# Reading the interface of a minibinder against tRNA pseudouridine synthase C

The surface that this binder covered on bacterial tRNA pseudouridine synthase C combined one face of a helix with neighbouring loops. It offered nonpolar side chains, exposed backbone groups and several arginines. The binder was a 75-residue miniprotein, and each variant was compared with the best design up to that point, called the reference. All structures and outcomes here were computed, and none was confirmed by experiment.

Target sequence: MPLSILYKDEDLVVIDKPPGLLVHRTDLDRRIQQVAMQRLRNQLGQPVFVVHRLDRGTSGVLLFALHREAARFLINEFQQRRVKKEYTALVRGYTDDCGEIDTPLYEKLDPICDAQADPNKAPQTALTEYKTLDRIELPCAVGRYATARYSLVRINPHTGRRHQIRRHFNYLSHPVIGDTTHGDHRHNRFFREQLGIDRMLLMSNRLEIRHPSSLDTLTVELPTEDLCNFSHLQEIAERHKRVG

Starting binder: MSKKRTLQVGNVIITVEGDKVESEEVDDKSSGLSDEEILEMLKEMVDSIDDDSAKNKILLILVDHGHDKFLEFLF

Folding the sequences together gives this model.
Amino acid sequence: MPLSILYKDEDLVVIDKPPGLLVHRTDLDRRIQQVAMQRLRNQLGQPVFVVHRLDRGTSGVLLFALHREAARFLINEFQQRRVKKEYTALVRGYTDDCGEIDTPLYEKLDPICDAQADPNKAPQTALTEYKTLDRIELPCAVGRYATARYSLVRINPHTGRRHQIRRHFNYLSHPVIGDTTHGDHRHNRFFREQLGIDRMLLMSNRLEIRHPSSLDTLTVELPTEDLCNFSHLQEIAERHKRVG
Amino acid sequence: MSKKRTLQVGNVIITVEGDKVESEEVDDKSSGLSDEEILEMLKEMVDSIDDDSAKNKILLILVDHGHDKFLEFLF
Repeated sequence: MPLSILYKDEDLVVIDKPPGLLVHRTDLDRRIQQVAMQRLRNQLGQPVFVVHRLDRGTSGVLLFALHREAARFLINEFQQRRVKKEYTALVRGYTDDCGEIDTPLYEKLDPICDAQADPNKAPQTALTEYKTLDRIELPCAVGRYATARYSLVRINPHTGRRHQIRRHFNYLSHPVIGDTTHGDHRHNRFFREQLGIDRMLLMSNRLEIRHPSSLDTLTVELPTEDLCNFSHLQEIAERHKRVG
Repeated sequence: MSKKRTLQVGNVIITVEGDKVESEEVDDKSSGLSDEEILEMLKEMVDSIDDDSAKNKILLILVDHGHDKFLEFLF
């Protein structure tokens, strides 16, 4: 099935990455592994260059360069943090109307490669802003509660630490639904088994960059509704309330 | 203190300490390392970095010195 192209010109291409698809290869020897970059290269019949990534489970707006000079420009724009990123997620619980999460995050340690690593090394700075778009209560019975609360959130990360959004929302005790690493498996199971939703509910829905040739602002976005069928979830929530 | 990591990729030496990334041009001499061995060392270097801005600096160094064949494996 071909990748969805959201924007394409002579310098760059933007796709709607499906959830569960890796962005790039991790092994020179794995010729049969299908990753977004290789599929897009085959689909377009030309070289493509990775300039940033999304986690495997994250869906949405993903940018590739079409030549070396565009790749260099765009990687530099990410390096200088001039790219504006926006995500949409469904999280467990009711979040505040808005907030900032600035909890530092620890770097990953590899005991084999980092045998002399300093375990007392200070955590790395990280900053994530969010705004709650909507809240729902669904009939998810966990523990002693017959229902559970969830929030649809708009998220603007200002730094790029590994799994930053997922770790920051876990820190808030509002883990991203469908996240098998930082999430809550009981709520994930409810969504999978009762609602038929078996993906991480985190989507890159908007990316704003400077175009490598024109230097004008280029914005590519997806509707927040692409994350999940949220109106259906609202309908379920409203039916449940009518019984009370 | 962060561990210092240094790697020569053909005509460039890349040095990483914590999130600090530096490079130095050198004469391109065969080290006897295959592309696969160089890639593994690059992955270890990049994986030691949690900050995407510092990671992207390594990627820029690779592009600037003609080693962009490794980029697709390092993001």

## 1. F75→L

With F75→L, the binder was predicted to bind worse than the starting design. Its C-terminal phenylalanine had rested against target H24, V50, V51, H52 and I75, with a backbone hydrogen bond to H24. The leucine variant could not be placed reliably on the target, which suggests that a smaller aliphatic group was a poor substitute for the broad ring. F75 stayed.

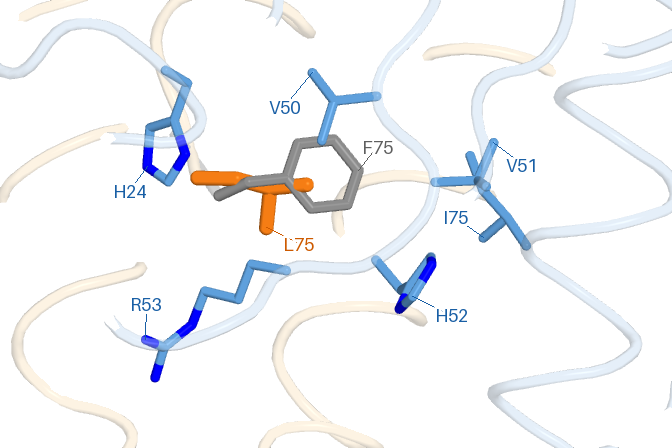
F75→L beside target H24, V50, V51, H52 and I75, with the old side chain in gray, the new one in orange and target residues in blue. Dashes in these pictures mark polar contacts in a single prediction; some don't hold up in repeat predictions, and the text doesn't count them.

## 2. N56→Q

Predicted binding was improved by N56→Q, in the binder's second helix. Asparagine had touched target I75 and Q79. Glutamine kept those contacts, reached target F78 and hydrogen-bonded to the backbone of target V51 and Q79. Its extra methylene probably brought the amide within reach of these partners.

Elsewhere, binder D50 gained a salt bridge and a backbone hydrogen bond with target R162, while binder F73 and F75 each gave up some packing. This variant became the reference.

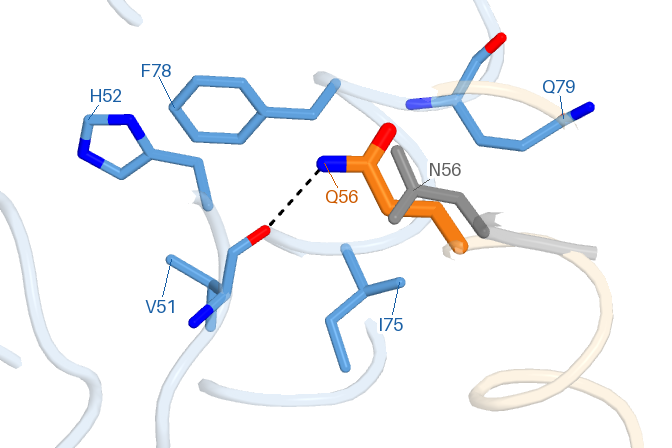
N56→Q with target V51, H52, I75, F78 and Q79.

## 3. D51→W

The D51→W variant was predicted to bind far worse and was dropped. From the loop before the second helix, the aspartate had formed salt bridges with target R81 and R161. Tryptophan removed the charge and added a bulky ring, and no dependable binding arrangement emerged. Either change could have been responsible.

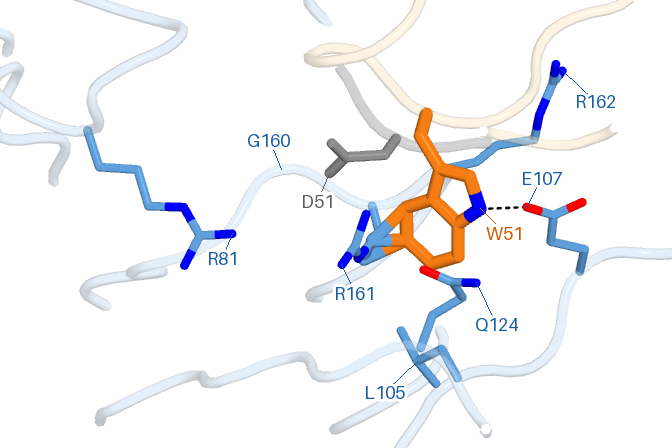
D51→W among target residues including R81, E107, R161 and R162.

## 4. F73→M

F73→M, in the third helix, reduced predicted binding. The phenylalanine had only grazed target H24, and methionine found no lasting partner. However, nearby binder F75 lost its hydrogen bond to target H24 and its packing against target V51 and H52. The ring at position 73 may therefore have helped position the binder's tail, and it was retained.

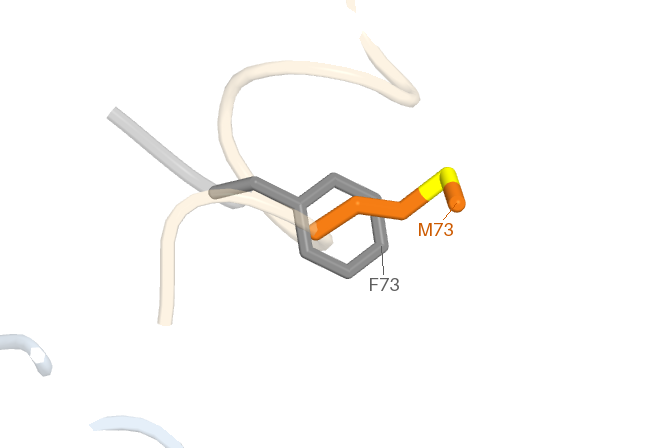
F73→M, with no target residue near enough to be drawn.

## 5. D19→H

Predicted binding was sharply reduced by the loop mutation D19→H. Aspartate had paired with target R161, despite lying near the like charge of target E107. Histidine instead packed against and hydrogen-bonded to target Q124, and binder D51 lost its salt bridge to target R81. The new neutral contact apparently could not repay the missing charge pairs, so D19 remained.

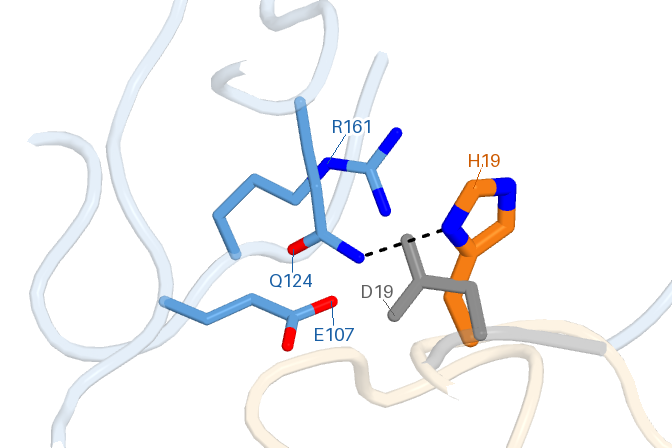
D19→H near target E107, Q124 and R161.

## 6. D52→Q

At the start of the second helix, D52→Q gave a variant predicted to bind worse. The backbone hydrogen bond with target G160 survived, but the packing against that glycine did not. A short, negative side chain may have suited this arginine-rich region better than a longer, neutral one. The mutation was not kept.

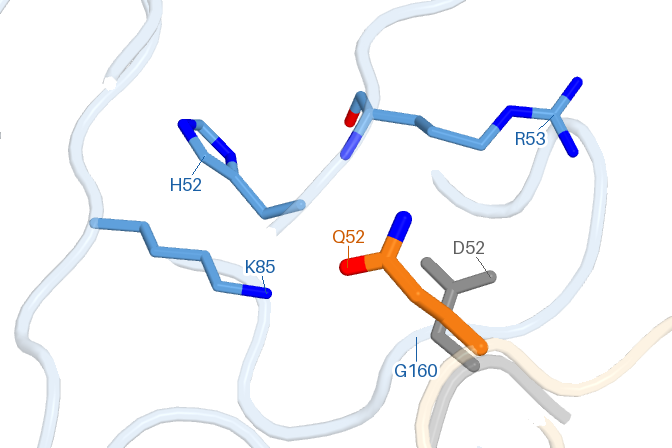
D52→Q with target H52, R53, K85 and G160.

## 7. S2→Q

S2→Q left predicted binding essentially unchanged. Near the binder's N-terminus, serine had made only glancing contact with target E107 and K121, and glutamine made no consistent contact at all. There seemed to be little to gain or lose in this exchange, and the reference kept its serine.

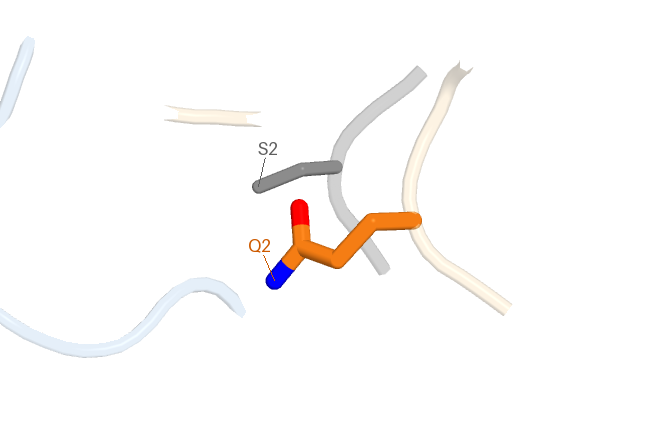
S2→Q, with the old binder laid onto the new pose and no target residue close enough to show.

## 8. Q56→R

The binder was predicted to bind much worse with Q56→R. Glutamine had fitted against target I75, F78 and Q79 while hydrogen-bonding to the target backbone, whereas the arginine variant had no convincing docked position. Arginine can also donate hydrogen bonds, but it was probably too long here, or its charge was unwelcome on a basic surface. Q56 stayed.

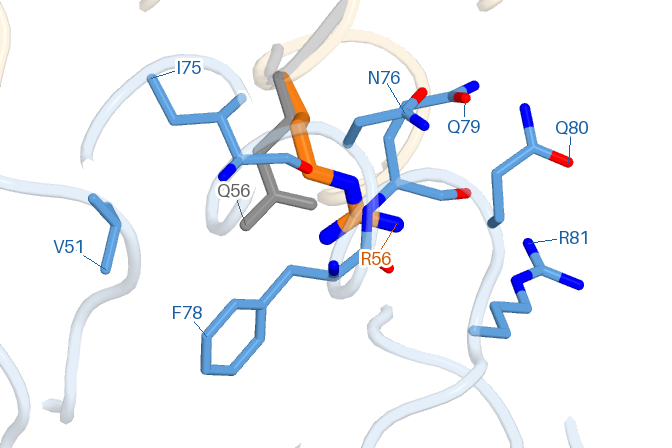
Q56→R laid onto the earlier design's pose, with target residues including V51, I75, F78, Q79 and R81.

## 9. L60→I

Predicted binding was reduced with L60→I, in the second helix. Leucine had lain across R72, I75, N76 and Q79 of the target helix, and isoleucine kept all of these except R72. The two isomers are similarly hydrophobic, but isoleucine branches closer to the backbone and is less favorable in helices. Shape thus seemed to matter, and leucine was retained.

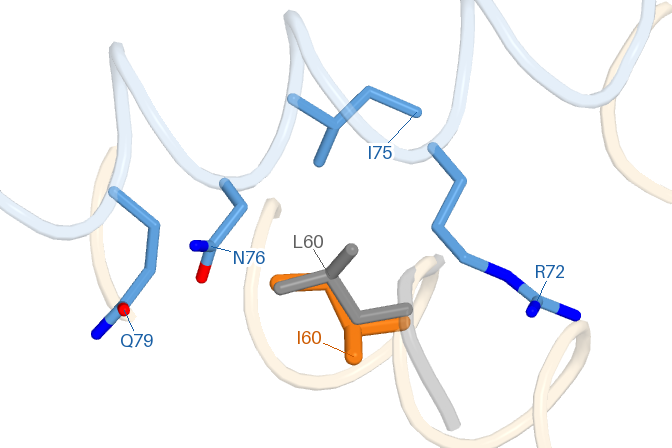
L60→I against target R72, I75, N76 and Q79.

## 10. Q56→F

Q56→F was predicted to bind worse than the reference and was set aside. The ring still packed against target I75, F78 and Q79, but could not reproduce glutamine's hydrogen bonds. The binder also shifted, and although some new contacts formed, its D19 lost the salt bridge to target R161 and its D50 lost the backbone bond to target R162. Taken with asparagine and arginine, this suggested that the site favored a neutral hydrogen-bond donor of glutamine's length.

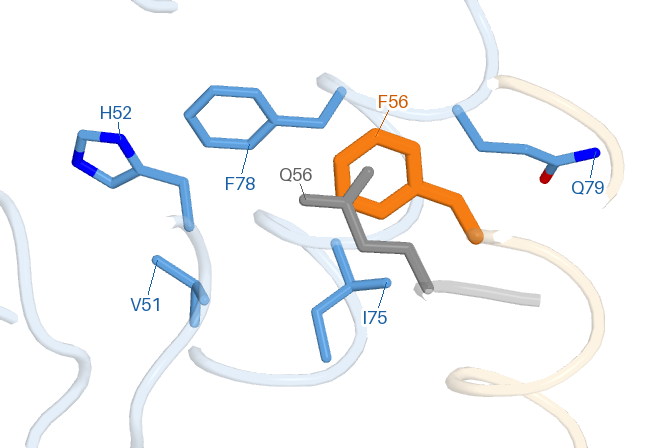
Q56→F beside target V51, H52, I75, F78 and Q79.

## 11. F75→Q

F75→Q greatly reduced predicted binding. In the reference, the terminal phenylalanine lay against target V50, V51, H52 and R53, and with glutamine the binder's placement became uncertain. Leucine had cost less, although on the starting design. Both results fitted a preference for a large nonpolar ring, and F75 again stayed.

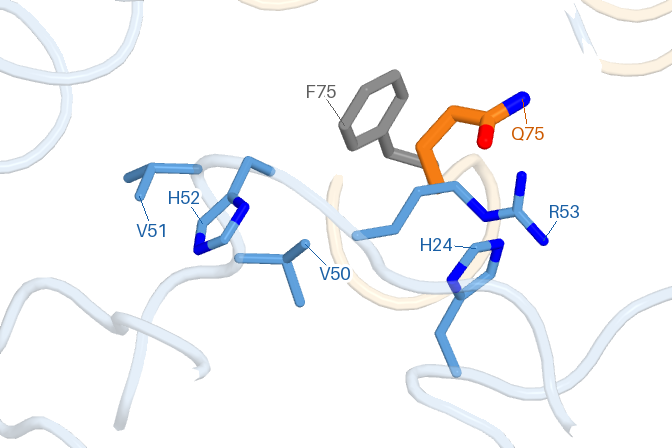
F75→Q with target H24, V50, V51, H52 and R53.

## 12. D50→R

The charge reversal D50→R was predicted to bind far worse. This loop aspartate had formed salt bridges with target R162 and R167, along with a backbone hydrogen bond to R162. The variant yielded no trustworthy complex, plausibly because arginine turned attraction into repulsion. It was discarded.

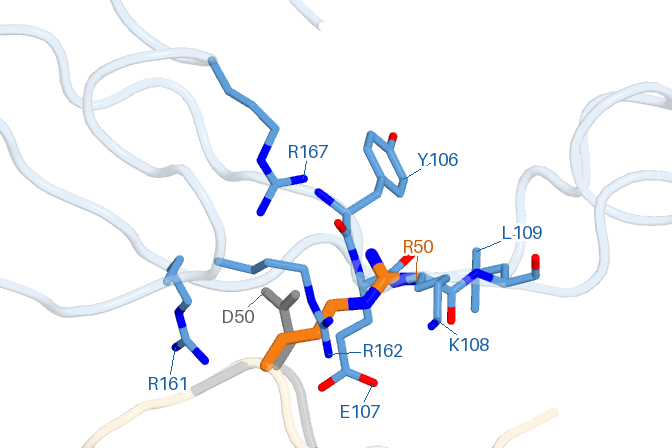
D50→R laid onto the earlier design's pose, with target residues including E107, K108, R161, R162 and R167.

## 13. K55→Y

Predicted binding was greatly improved by K55→Y, in the second helix. Lysine had held a positive charge close to target R162, whereas tyrosine packed against target H52 and R53. The backbones of binder V46 and I49 gained hydrogen bonds to target R53, and binder D50 gained one to the backbone of target K108.

Some contacts disappeared, including the salt bridge from binder D50 to target R167 and the bond from binder Q56 to the backbone of target Q79. Relief of repulsion and new aromatic packing probably both helped, though this mutation could not separate them. The variant, which also carried Q56, became the reference.

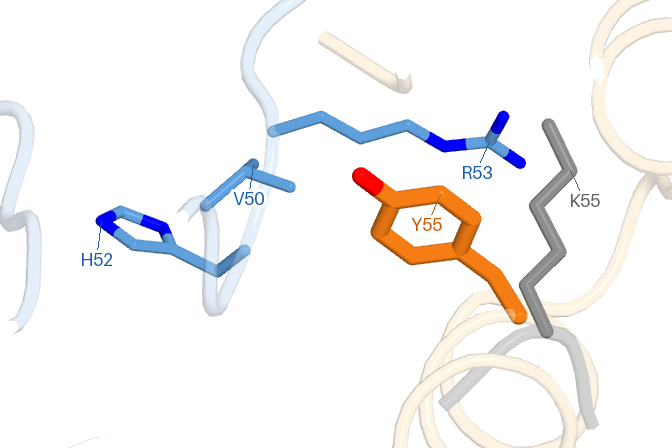
K55→Y next to target V50, H52 and R53.

## 14. L71→R

With L71→R in the third helix, predicted binding was strongly reduced. Leucine had packed against target F49 and shared a backbone hydrogen bond with target V50. Arginine still touched F49, but that bond was lost, as were those from binder V46 to target R53 and binder S53 to target Q79. Leucine, which was kept, may have seated the main chain in a way that a long, charged side chain could not.

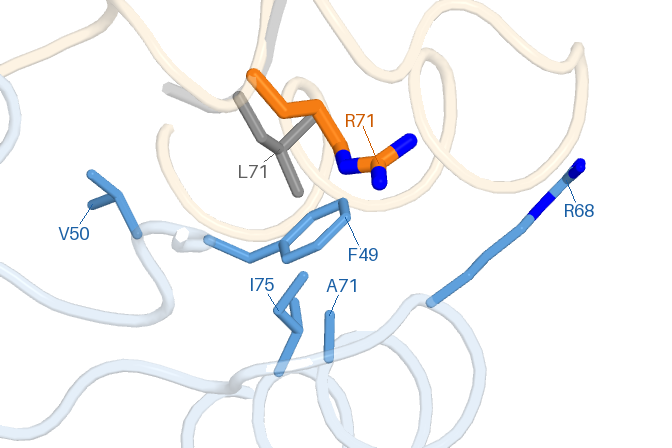
L71→R with target F49, V50, R68, A71 and I75.

## 15. L59→W

The L59→W variant was predicted to bind far worse and was not carried forward. From the second helix, leucine had contacted target V50, V51 and I75. Tryptophan left the valines and lay against target A71, R72 and I75. The binder moved, and its V46 and I49 lost their hydrogen bonds to target R53. The indole was probably too large for the space leucine had filled.

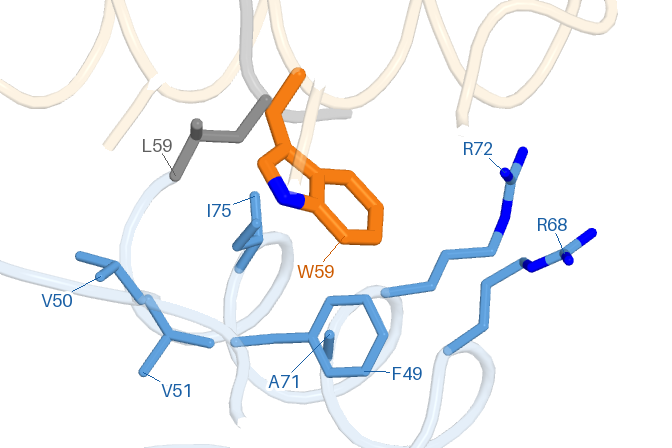
L59→W among target residues including V50, V51, A71, R72 and I75.

## The best design and what the target favored

The best design carried N56→Q/K55→Y and was predicted to bind far better than the start, with a confidently modelled interface.

Final binder: MSKKRTLQVGNVIITVEGDKVESEEVDDKSSGLSDEEILEMLKEMVDSIDDDSAYQKILLILVDHGHDKFLEFLF

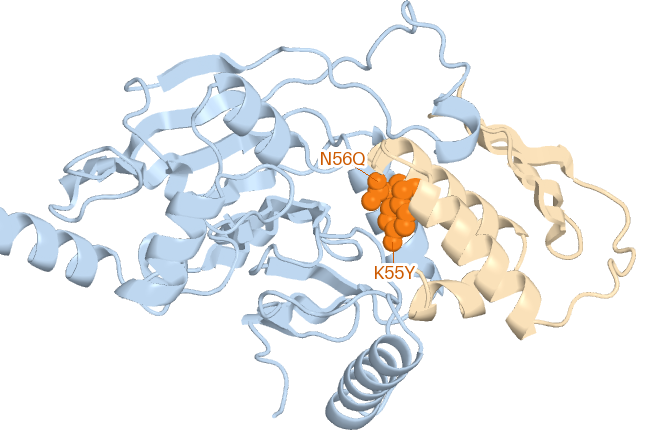
The whole final complex, with the target in pale blue, the binder in pale orange and the changed side chains, Y55 and Q56, as orange spheres.

The predictions favored acidic binder residues facing the target's arginines. In the final design, binder D19 paired with target R161, D50 with target R162, D51 with target R81 and R161, and D52 with target R53. Every replacement tried at these aspartates reduced predicted binding.

Along the binder's second helix, the predictions favored an aromatic side chain at 55 against target H52 and R53, and an amide at 56 long enough to reach the backbone of target V51. Leucine was preferred at binder positions 59, 60 and 71, and phenylalanine at 73 and 75. Both phenylalanines were tested only before K55→Y, however, and binder F75 ended up against target L62, so their final roles were less certain.

The changes to avoid, by these predictions, were adding positive charge at this interface, replacing the C-terminal rings with nonaromatic groups, and putting bulky rings where a smaller side chain already had good partners.